# Fitting a nanobody to the strand and helices of a DmmA-like protein

The surface covered by this nanobody combined a stretch of β-strand, neighbouring helices bearing both leucines and charged side chains, and an N-terminal loop. It belonged to a dimethylamine monooxygenase subunit DmmA-like C-terminal domain-containing protein from Bacillaceae.

Target sequence: MNDIKNGPIFQPGKKHYVLCGDEEGLNTLNPIKQILTNEQMSFEEIHLILECSSEVDRKLEMQKIGTFLYVAAERKKLRKVLSMATKLGYSPEEAQYIIVGKEEKRIFCCRCHVISSVCGESIKRGILNCPACSLKLELSDHYSSIKDAYLGYVAEVK

Starting nanobody: QVQLVESGGGSVQAGGSLRLSCAASGYSLSSYNLGWFRQAPGKEREGVAALYTALDTTYYADSVKGRFTVSLDNAKNTVYLQMNSLKPEDTALYYCAASNPNIVEAPRPEVFAYWGQGTQVTVSA

Modelled complex:
């Protein structure tokens, strides 16, 4: 399978669309918005930065059957909206959640030789635990083009 | 490149249980969306279960809810599909799959990049 998609995927055949996100998230949803506009389909936007949690919850709750939900935001905000939508009864077939603004790095572990994708927020002062084997790693600024990853060495923390 | 290897398939009578395993090498599965798909003869490949690790959420197709459970063992870098109360309709070639973790939706084959070779599950009446 070679057709991996990293951006939002349009789901046709819905009566209404909700595009929800922070600033980067709504920019990521622009291709969807462009399709909806060009096809004159019904949609609305919810701006997570401009609206408080209770207003977002209310707007999602008011949606009618046949609504498809796109949510694109940074990981913490996305988790909140996913939890909110799930409690309101949105099924997985009625929504697409897209993580944006993440600073992921690919890390090669010197001990187990596994390459992991980690969130930049998990790296504290260049230190992380290997997700596969738990070895405490110090992240090198050396990028290996062969491994397509930054090298992680045994951390020597005093 | 993630290399995925399924095991645990076989033949079982209706009502029985099987546990499928999918082991990976070279990459931590905790960094990916993980899916189980199946394909019966003459049918399209369909998503059965998924684990979206970045958002700590799971998906199950309606036909398997309550009977199947997906889980990840980080120490063994292995994802499992526990299949209980098996029916003849569950007979299929089962595939383990992985995708980059950016998108969470009902699992569809076209969004998964890495695939195992498949393991056969046969459920007799």
């Amino acid at each position: 399978m070679n057709d991996i998609k990293n951006g939002p995927i349009f789901q046709p055949g819905k009566k209404h669309y909700v595009l929800c996100g922070d600033e980067e998230g709504l920019n990521t949803l622009n291709p969807i918005k462009q399709i909806l506009t060009n096809e004159q389909m019904s949609f609305e936007e919810i701006h997570l930065i401009l609206e408080c949690s209770s207003e977002v919850d209310r707007k999602l709750e008011m949606q009618k059957i046949g609504t498809f939900l796109y949510v694109a935001a940074e990981r913490k905000k996305l988790r909140k909206v996913l939890s909110m939508a799930t409690k309101l009864g949105y099924s997985p077939e009625e929504a697409q959640y897209i993580i944006v603004g993440k600073e992921e790095k690919r890390i090669f572990c010197c001990r187990c030789h596994v390459i992991s994708s980690v969130c930049g927020e998990s790296i504290k002062r260049g230190i992380l635990n290997c997700p596969a084997c738990s070895l405490k790693l110090e992240l090198s600024d050396h990028y290996s083009s062969i491994k397509d990853a930054y090298l992680g060495y045994v951390a020597e923390v005093k | 490149q993630v290399q995925l290897v399924e095991s645990g398939g076989g033949s079982v009578q209706a009502g029985g249980s099987l546990r499928l395993s999918c082991a990976a090498s070279g990459y931590s599965l905790s960094s990916y969306n993980l899916g189980w798909f199946r394909q019966a003869p003459g049918k399209e490949r369909e998503g059965v279960a998924a684990l979206y690790t970045a958002l700590d959420t799971t998906y199950y197709a309606d036909s398997v809810k309550g009977r199947f459970t997906v889980s990840l063992d980080n120490a063994k870098n292995t994802v499992y599909l526990q299949m209980n109360s098996l029916k003849p309709e569950d007979t299929a070639l089962y595939y383990c799959a992985a995708s980059n973790p950016n998108i969470v939706e009902a699992p569809r084959p076209e969004v998964f990049a890495y695939w195992g070779q498949g393991t056969q599950v046969t459920v007799s009446a």

All structures and outcomes here were predicted by a model, and none was checked by experiment. Residues were numbered sequentially along each chain, without an antibody numbering scheme. A script made each mutant by swapping binder residues in the template, the best design up to that point.

At the start, the binder's CDR3 loop lay along the strand, with Asn102 and Val104 forming backbone hydrogen bonds to target Ile99 and Tyr97, respectively. In CDR2, Leu55 rested against target Leu78, Leu82 and Ile99.

## CDR1 and the surrounding loops

The first mutant, p.Ser30Gly in CDR1, scored level with the template and was not kept. Serine had only grazed target Pro131, and glycine made no lasting contact, while binder Tyr114 gained packing against target Met1. The hydroxyl appeared dispensable in this pose.

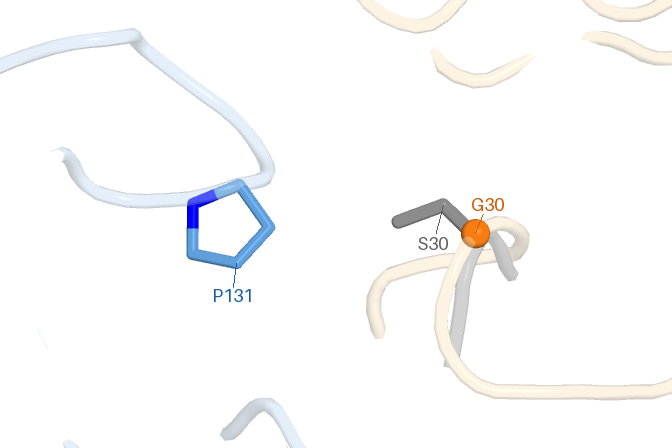
The p.Ser30Gly swap near target Pro131, with the old side chain gray, the new one orange and target residues blue. The close-ups each come from a single predicted structure, whose polar contacts are dashed; the text goes by what most predictions agree on, which may be fewer bonds.

Together, p.Pro109Leu and p.Phe112Met in CDR3 were predicted to impair binding. Both original residues had merely brushed target Met1, yet the mutant could not be placed reliably. The proline's rigidity or the aromatic ring may have supported the loop's shape, and both were retained.

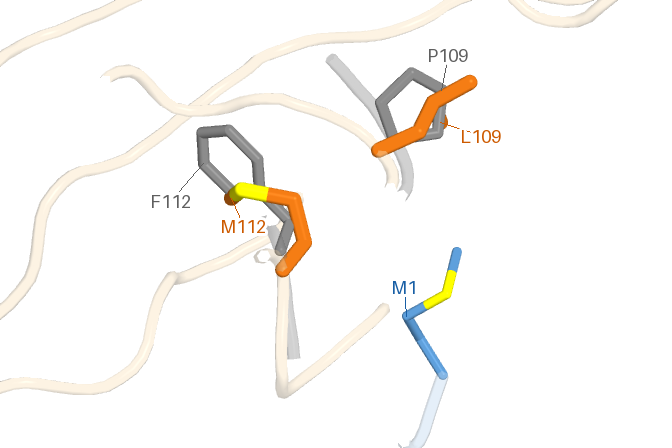
The p.Pro109Leu and p.Phe112Met swaps, laid onto the earlier pose beside target Met1.

With p.Tyr27Phe in CDR1, predicted affinity hardly moved, and the template stood. Removing the hydroxyl ended faint contacts with target Arg106, Val114 and Ile115, which presumably had contributed little.

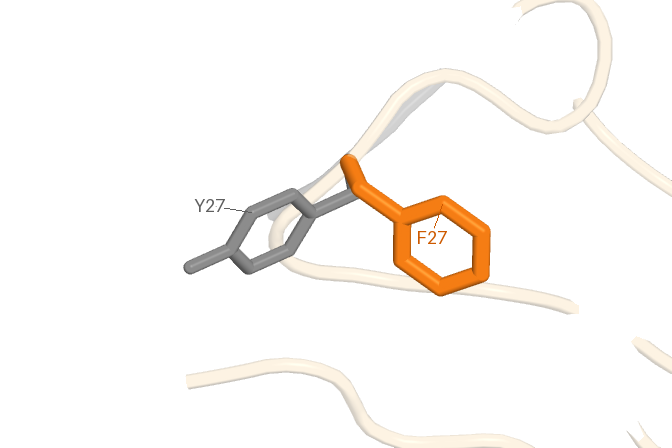
The p.Tyr27Phe swap, with the old binder laid onto the new pose and no target residue near enough to draw.

A mutant combining p.Tyr27Lys with p.Leu55Phe was expected to be a weaker binder and was discarded. The model found no dependable pose for it. Binder Tyr27 had been peripheral, whereas Leu55 had nestled among target Leu78, Leu82 and Ile99, where a rigid ring might fit poorly. The added lysine charge could also have been responsible.

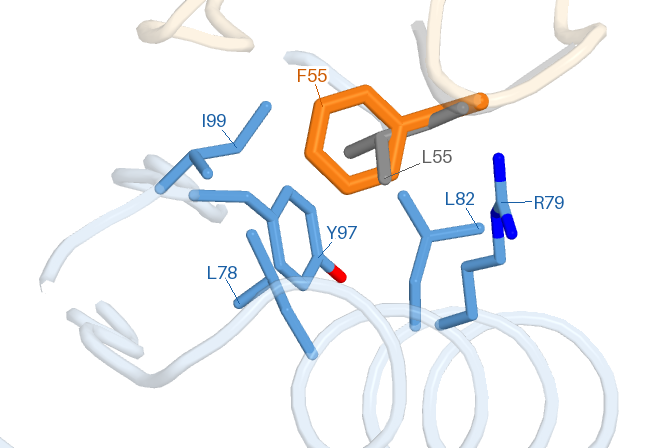
The p.Leu55Phe swap, laid onto the earlier pose among target Leu78, Arg79, Leu82, Tyr97 and Ile99.

The CDR1 swap p.Ser28Val left predicted binding about the same and was not adopted. Serine had skimmed target Val114, Ile115, Ser116, Pro131 and Ala132. The pose shifted, and valine found no steady partner for its hydrophobic surface.

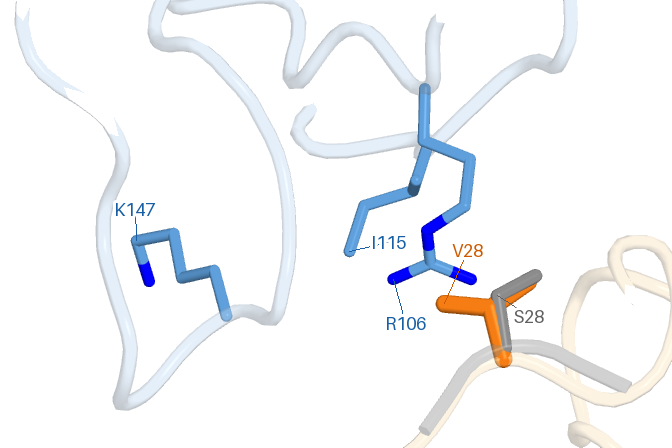
The p.Ser28Val swap near target Arg106, Ile115 and Lys147, with the old binder laid onto the new pose.

Next door, p.Leu29Glu was predicted to improve binding, and this mutant became the template. Leucine had made no stable target contact; in a shifted pose, the glutamate's backbone formed a hydrogen bond with target Lys105. An acidic side chain may have suited the vicinity of that lysine, although the bond itself did not involve the carboxylate.

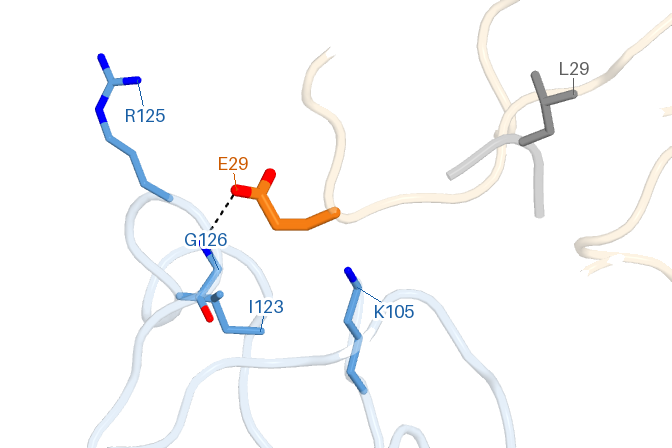
The p.Leu29Glu swap near target Lys105, Ile123, Arg125 and Gly126, with the old binder laid onto the new pose.

## CDR3 along the strand and N-terminal loop

The p.Pro107Phe mutant scored above the template and replaced it. Proline had lacked a steady contact, and phenylalanine only brushed target Glu93. Nearby, however, binder Glu105 gained packing against target Phe68, while binder Arg108 bonded to the backbone of target Phe10 and lay against Gln11. Binder Tyr59 and Ala106 lost their contacts with target Glu93. Releasing proline's constraint plausibly let neighbouring residues settle more favourably.

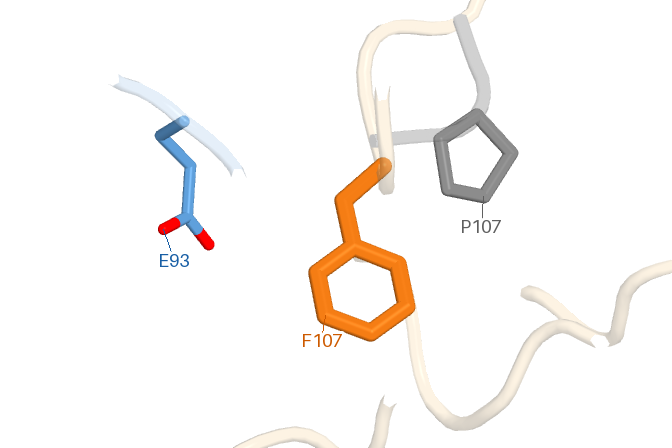
The p.Pro107Phe swap beside target Glu93.

With p.Ile103Val, predicted affinity fell sharply, so isoleucine stayed. It had touched target Gly7 and Gln96, bridging the N-terminal loop and the strand. Valine, one carbon smaller, reached only Gln96. Losing that bridge may have mattered more than a new hydrogen bond between binder Asn100 and target Asn6.

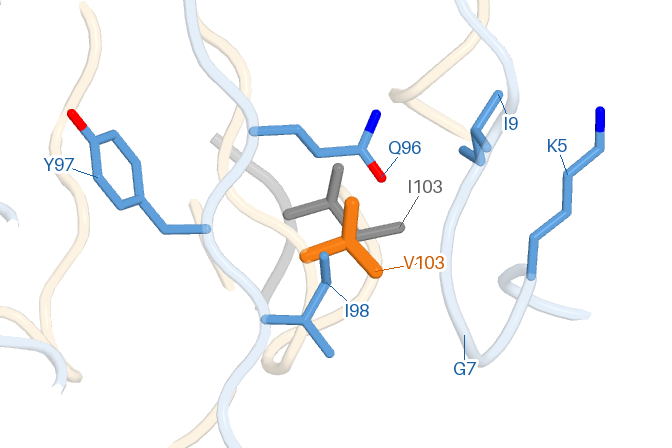
The p.Ile103Val swap among target Lys5, Gly7, Ile9, Gln96, Tyr97 and Ile98.

The p.Arg108Pro mutant was far less likely to bind, by the model, and was set aside. Arginine had hydrogen-bonded to the backbone of target Phe10 and to Gln11, against which it also packed. Proline could donate no such bonds and may have distorted the loop; no reliable pose emerged.

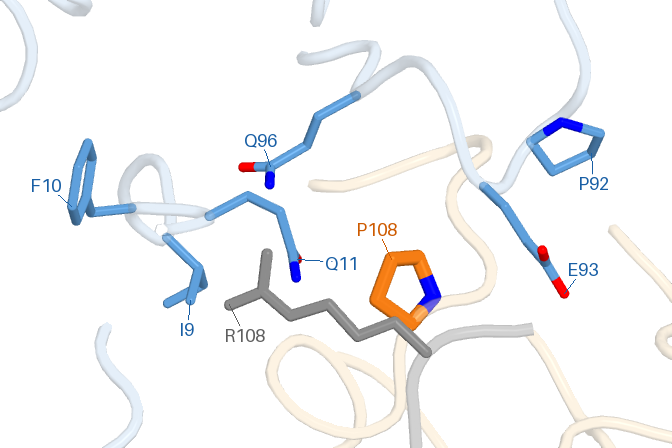
The p.Arg108Pro swap near target Ile9, Phe10, Gln11, Pro92, Glu93 and Gln96.

Pairing p.Glu105Leu with p.Phe107Leu gave a mutant that scored below the template and was dropped. Binder Glu105 had packed against target Phe68 and Gln96 and hydrogen-bonded to the latter. In a shifted pose, Leu105 instead packed and paired backbones with target Tyr97, while binder position 107 moved from target Glu93 to Pro92. CDR2 gained helix contacts, but binder Asn102 lost its backbone bond to target Ile99, and binder Ile103 left target Gln96. This suggested that the loop had slipped along the strand, though neither swap could be blamed alone.

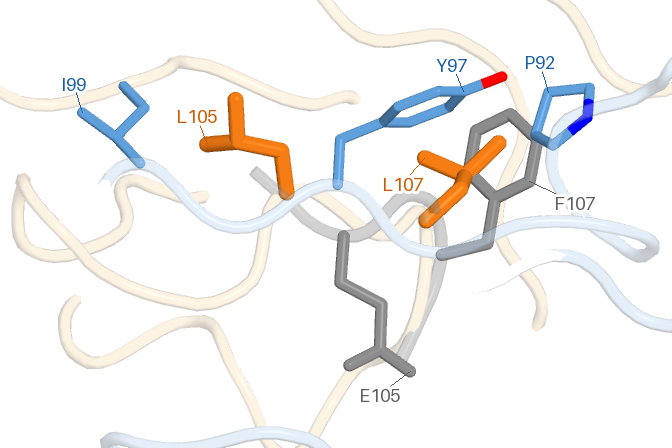
The p.Glu105Leu and p.Phe107Leu swaps near target Pro92, Tyr97 and Ile99, with the old binder laid onto the new pose.

## CDR2 at the helical patch

The combination of p.Leu55Tyr in CDR2 and p.Asn100Glu in CDR3 was predicted to impair binding severely and was not kept. Its position on the target was uncertain. Tyrosine may have been too bulky or polar for leucine's place among target Leu78, Leu82 and Ile99. Equally, glutamate lacked the amide with which binder Asn100 had bonded to the backbone of target Lys5.

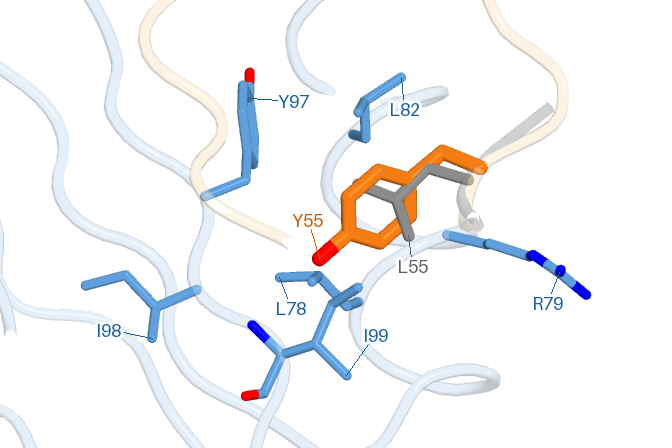
The p.Leu55Tyr swap, laid onto the earlier pose among target Leu78, Arg79, Leu82, Tyr97, Ile98 and Ile99.

The single mutant p.Leu55Glu was expected to be a much weaker binder, and leucine remained. No convincing pose replaced the earlier hydrophobic packing. Although target Arg75 and Arg79 lay nearby, their charge probably could not repay the cost of burying a carboxylate against leucine and isoleucine side chains.

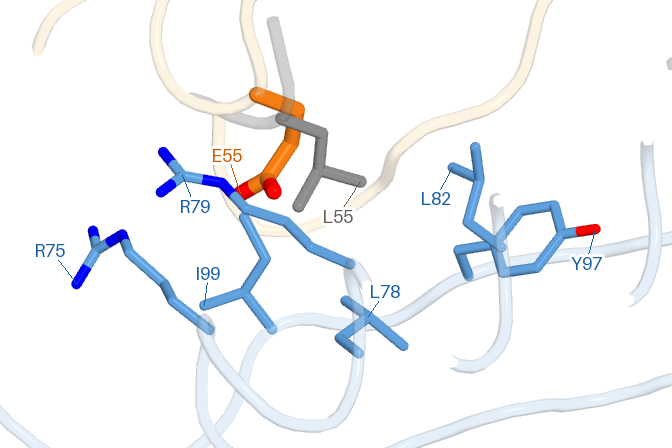
The p.Leu55Glu swap, laid onto the earlier pose among target Arg75, Leu78, Arg79, Leu82, Tyr97 and Ile99.

## The centre and base of CDR3

Predicted affinity fell with p.Ile103Leu, leaving the template unchanged. Leucine kept the contacts with target Gly7 and Gln96 and added Lys5, Ile9 and Ile98. Binder Asn100 gained a bond to target Asn6, but binder Val111 lost its packing against target Ile9. The contacts alone did not explain the decline; taken with the valine result, it suggested that both the size and the branching of isoleucine mattered.

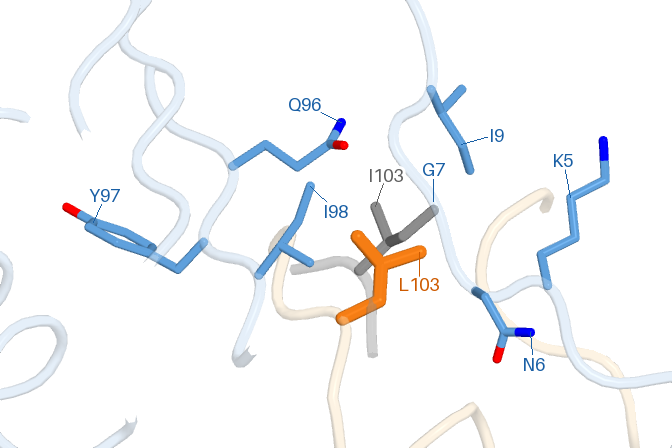
The p.Ile103Leu swap among target Lys5, Asn6, Gly7, Ile9, Gln96, Tyr97 and Ile98.

The p.Val104Gln mutant scored far below the template and was rejected. Valine had paired backbones with target Tyr97 and packed against it, whereas the mutant had no well-defined pose. A flexible polar side chain probably served this site less well than a hydrophobic, β-branched one that favoured an extended backbone.

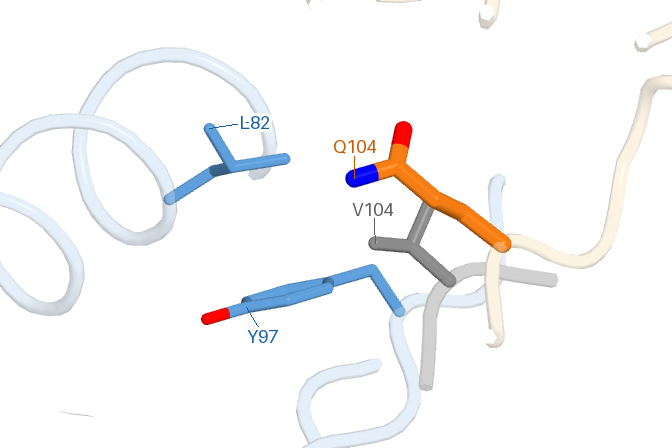
The p.Val104Gln swap beside target Leu82 and Tyr97.

Introducing p.Arg108Phe made binding much less likely, by the model, so arginine was retained. The complex could not be positioned with confidence. Phenylalanine offered bulk but could not reproduce arginine's hydrogen bonds to target Phe10 and Gln11. Proline had shared that shortcoming, pointing to a need for side-chain donors.

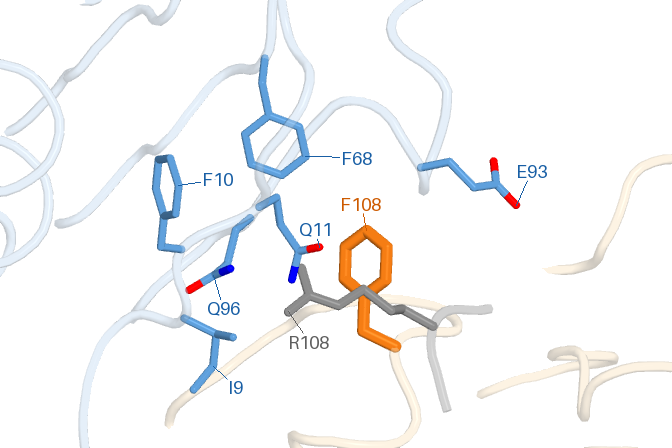
The p.Arg108Phe swap near target Ile9, Phe10, Gln11, Phe68, Glu93 and Gln96.

With p.Tyr32Ile in CDR1 and p.Val104Ile in CDR3, predicted affinity rose, and both swaps entered the template. Neither residue at binder position 32 made steady target contact. Ile104 preserved valine's interactions with target Tyr97 and also reached Ile99. Elsewhere, binder Ser30 bonded to target Glu103, and binder Leu55 packed against target Arg79. Extra hydrophobic reach with β-branching intact was a plausible explanation, but the swaps were never tested separately.

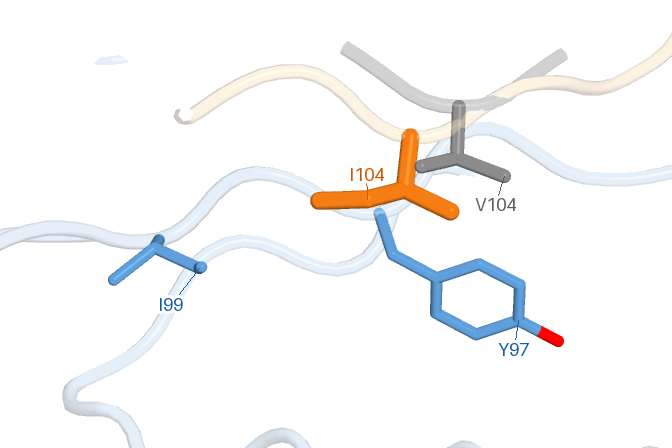
The p.Val104Ile swap beside target Tyr97 and Ile99.

At the base of CDR3, p.Phe112Leu with p.Tyr114Leu was predicted to impair binding greatly, and neither was kept. Binder position 112 had no steady target contact before or after, while position 114 lost its packing against target Ile4. The pose shifted, creating contacts with target Leu82 and Glu93 but breaking hydrogen bonds to target Lys5, Arg79 and Glu103. One or both aromatic rings may have braced the loop.

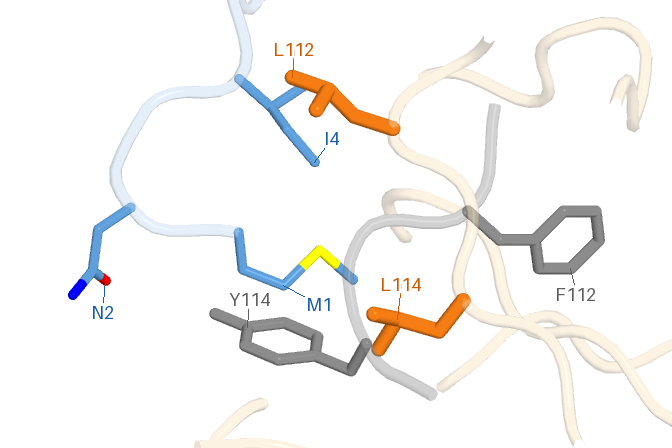
The p.Phe112Leu and p.Tyr114Leu swaps near target Met1, Asn2 and Ile4.

## The whole interface

The best design carried p.Leu29Glu, p.Tyr32Ile, p.Val104Ile and p.Pro107Phe. It scored far above the starting nanobody, and its interface was predicted with moderate confidence.

Final nanobody: QVQLVESGGGSVQAGGSLRLSCAASGYSESSINLGWFRQAPGKEREGVAALYTALDTTYYADSVKGRFTVSLDNAKNTVYLQMNSLKPEDTALYYCAASNPNIIEAFRPEVFAYWGQGTQVTVSA

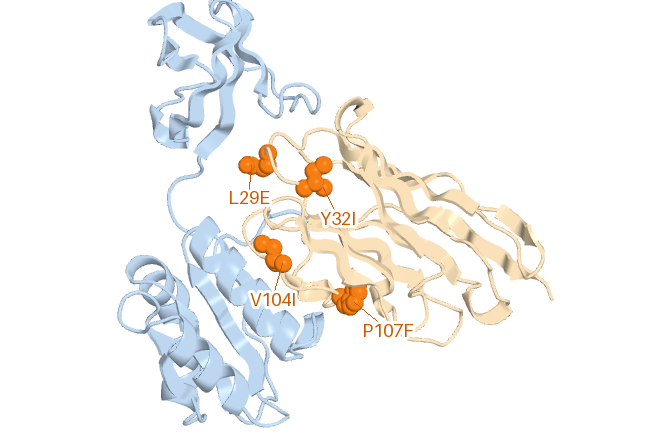
The final complex, with the target pale blue, the binder pale orange and side chains that differ from the start as orange spheres.

The predictions favoured a binder whose Asn102 and Ile104 paired backbones with the target strand, with isoleucine at 103 and a β-branched hydrophobic residue at 104. Around this core, they favoured binder Glu105 against target Phe68 and Gln96, leucine at binder position 55 against the helical patch, and arginine at 108 to donate hydrogen bonds to the target's N-terminal loop. Glutamate was preferred to leucine at binder position 29, although its contact did not persist, and phenylalanine to proline at 107.

The changes to avoid, by the model, were a negative charge at binder position 55, a shorter or differently branched side chain at 103, polar glutamine at 104 and loss of the donors at 108. Paired swaps also cautioned, less directly, against aromatic bulk at 55 and against removing the rings at 112 and 114.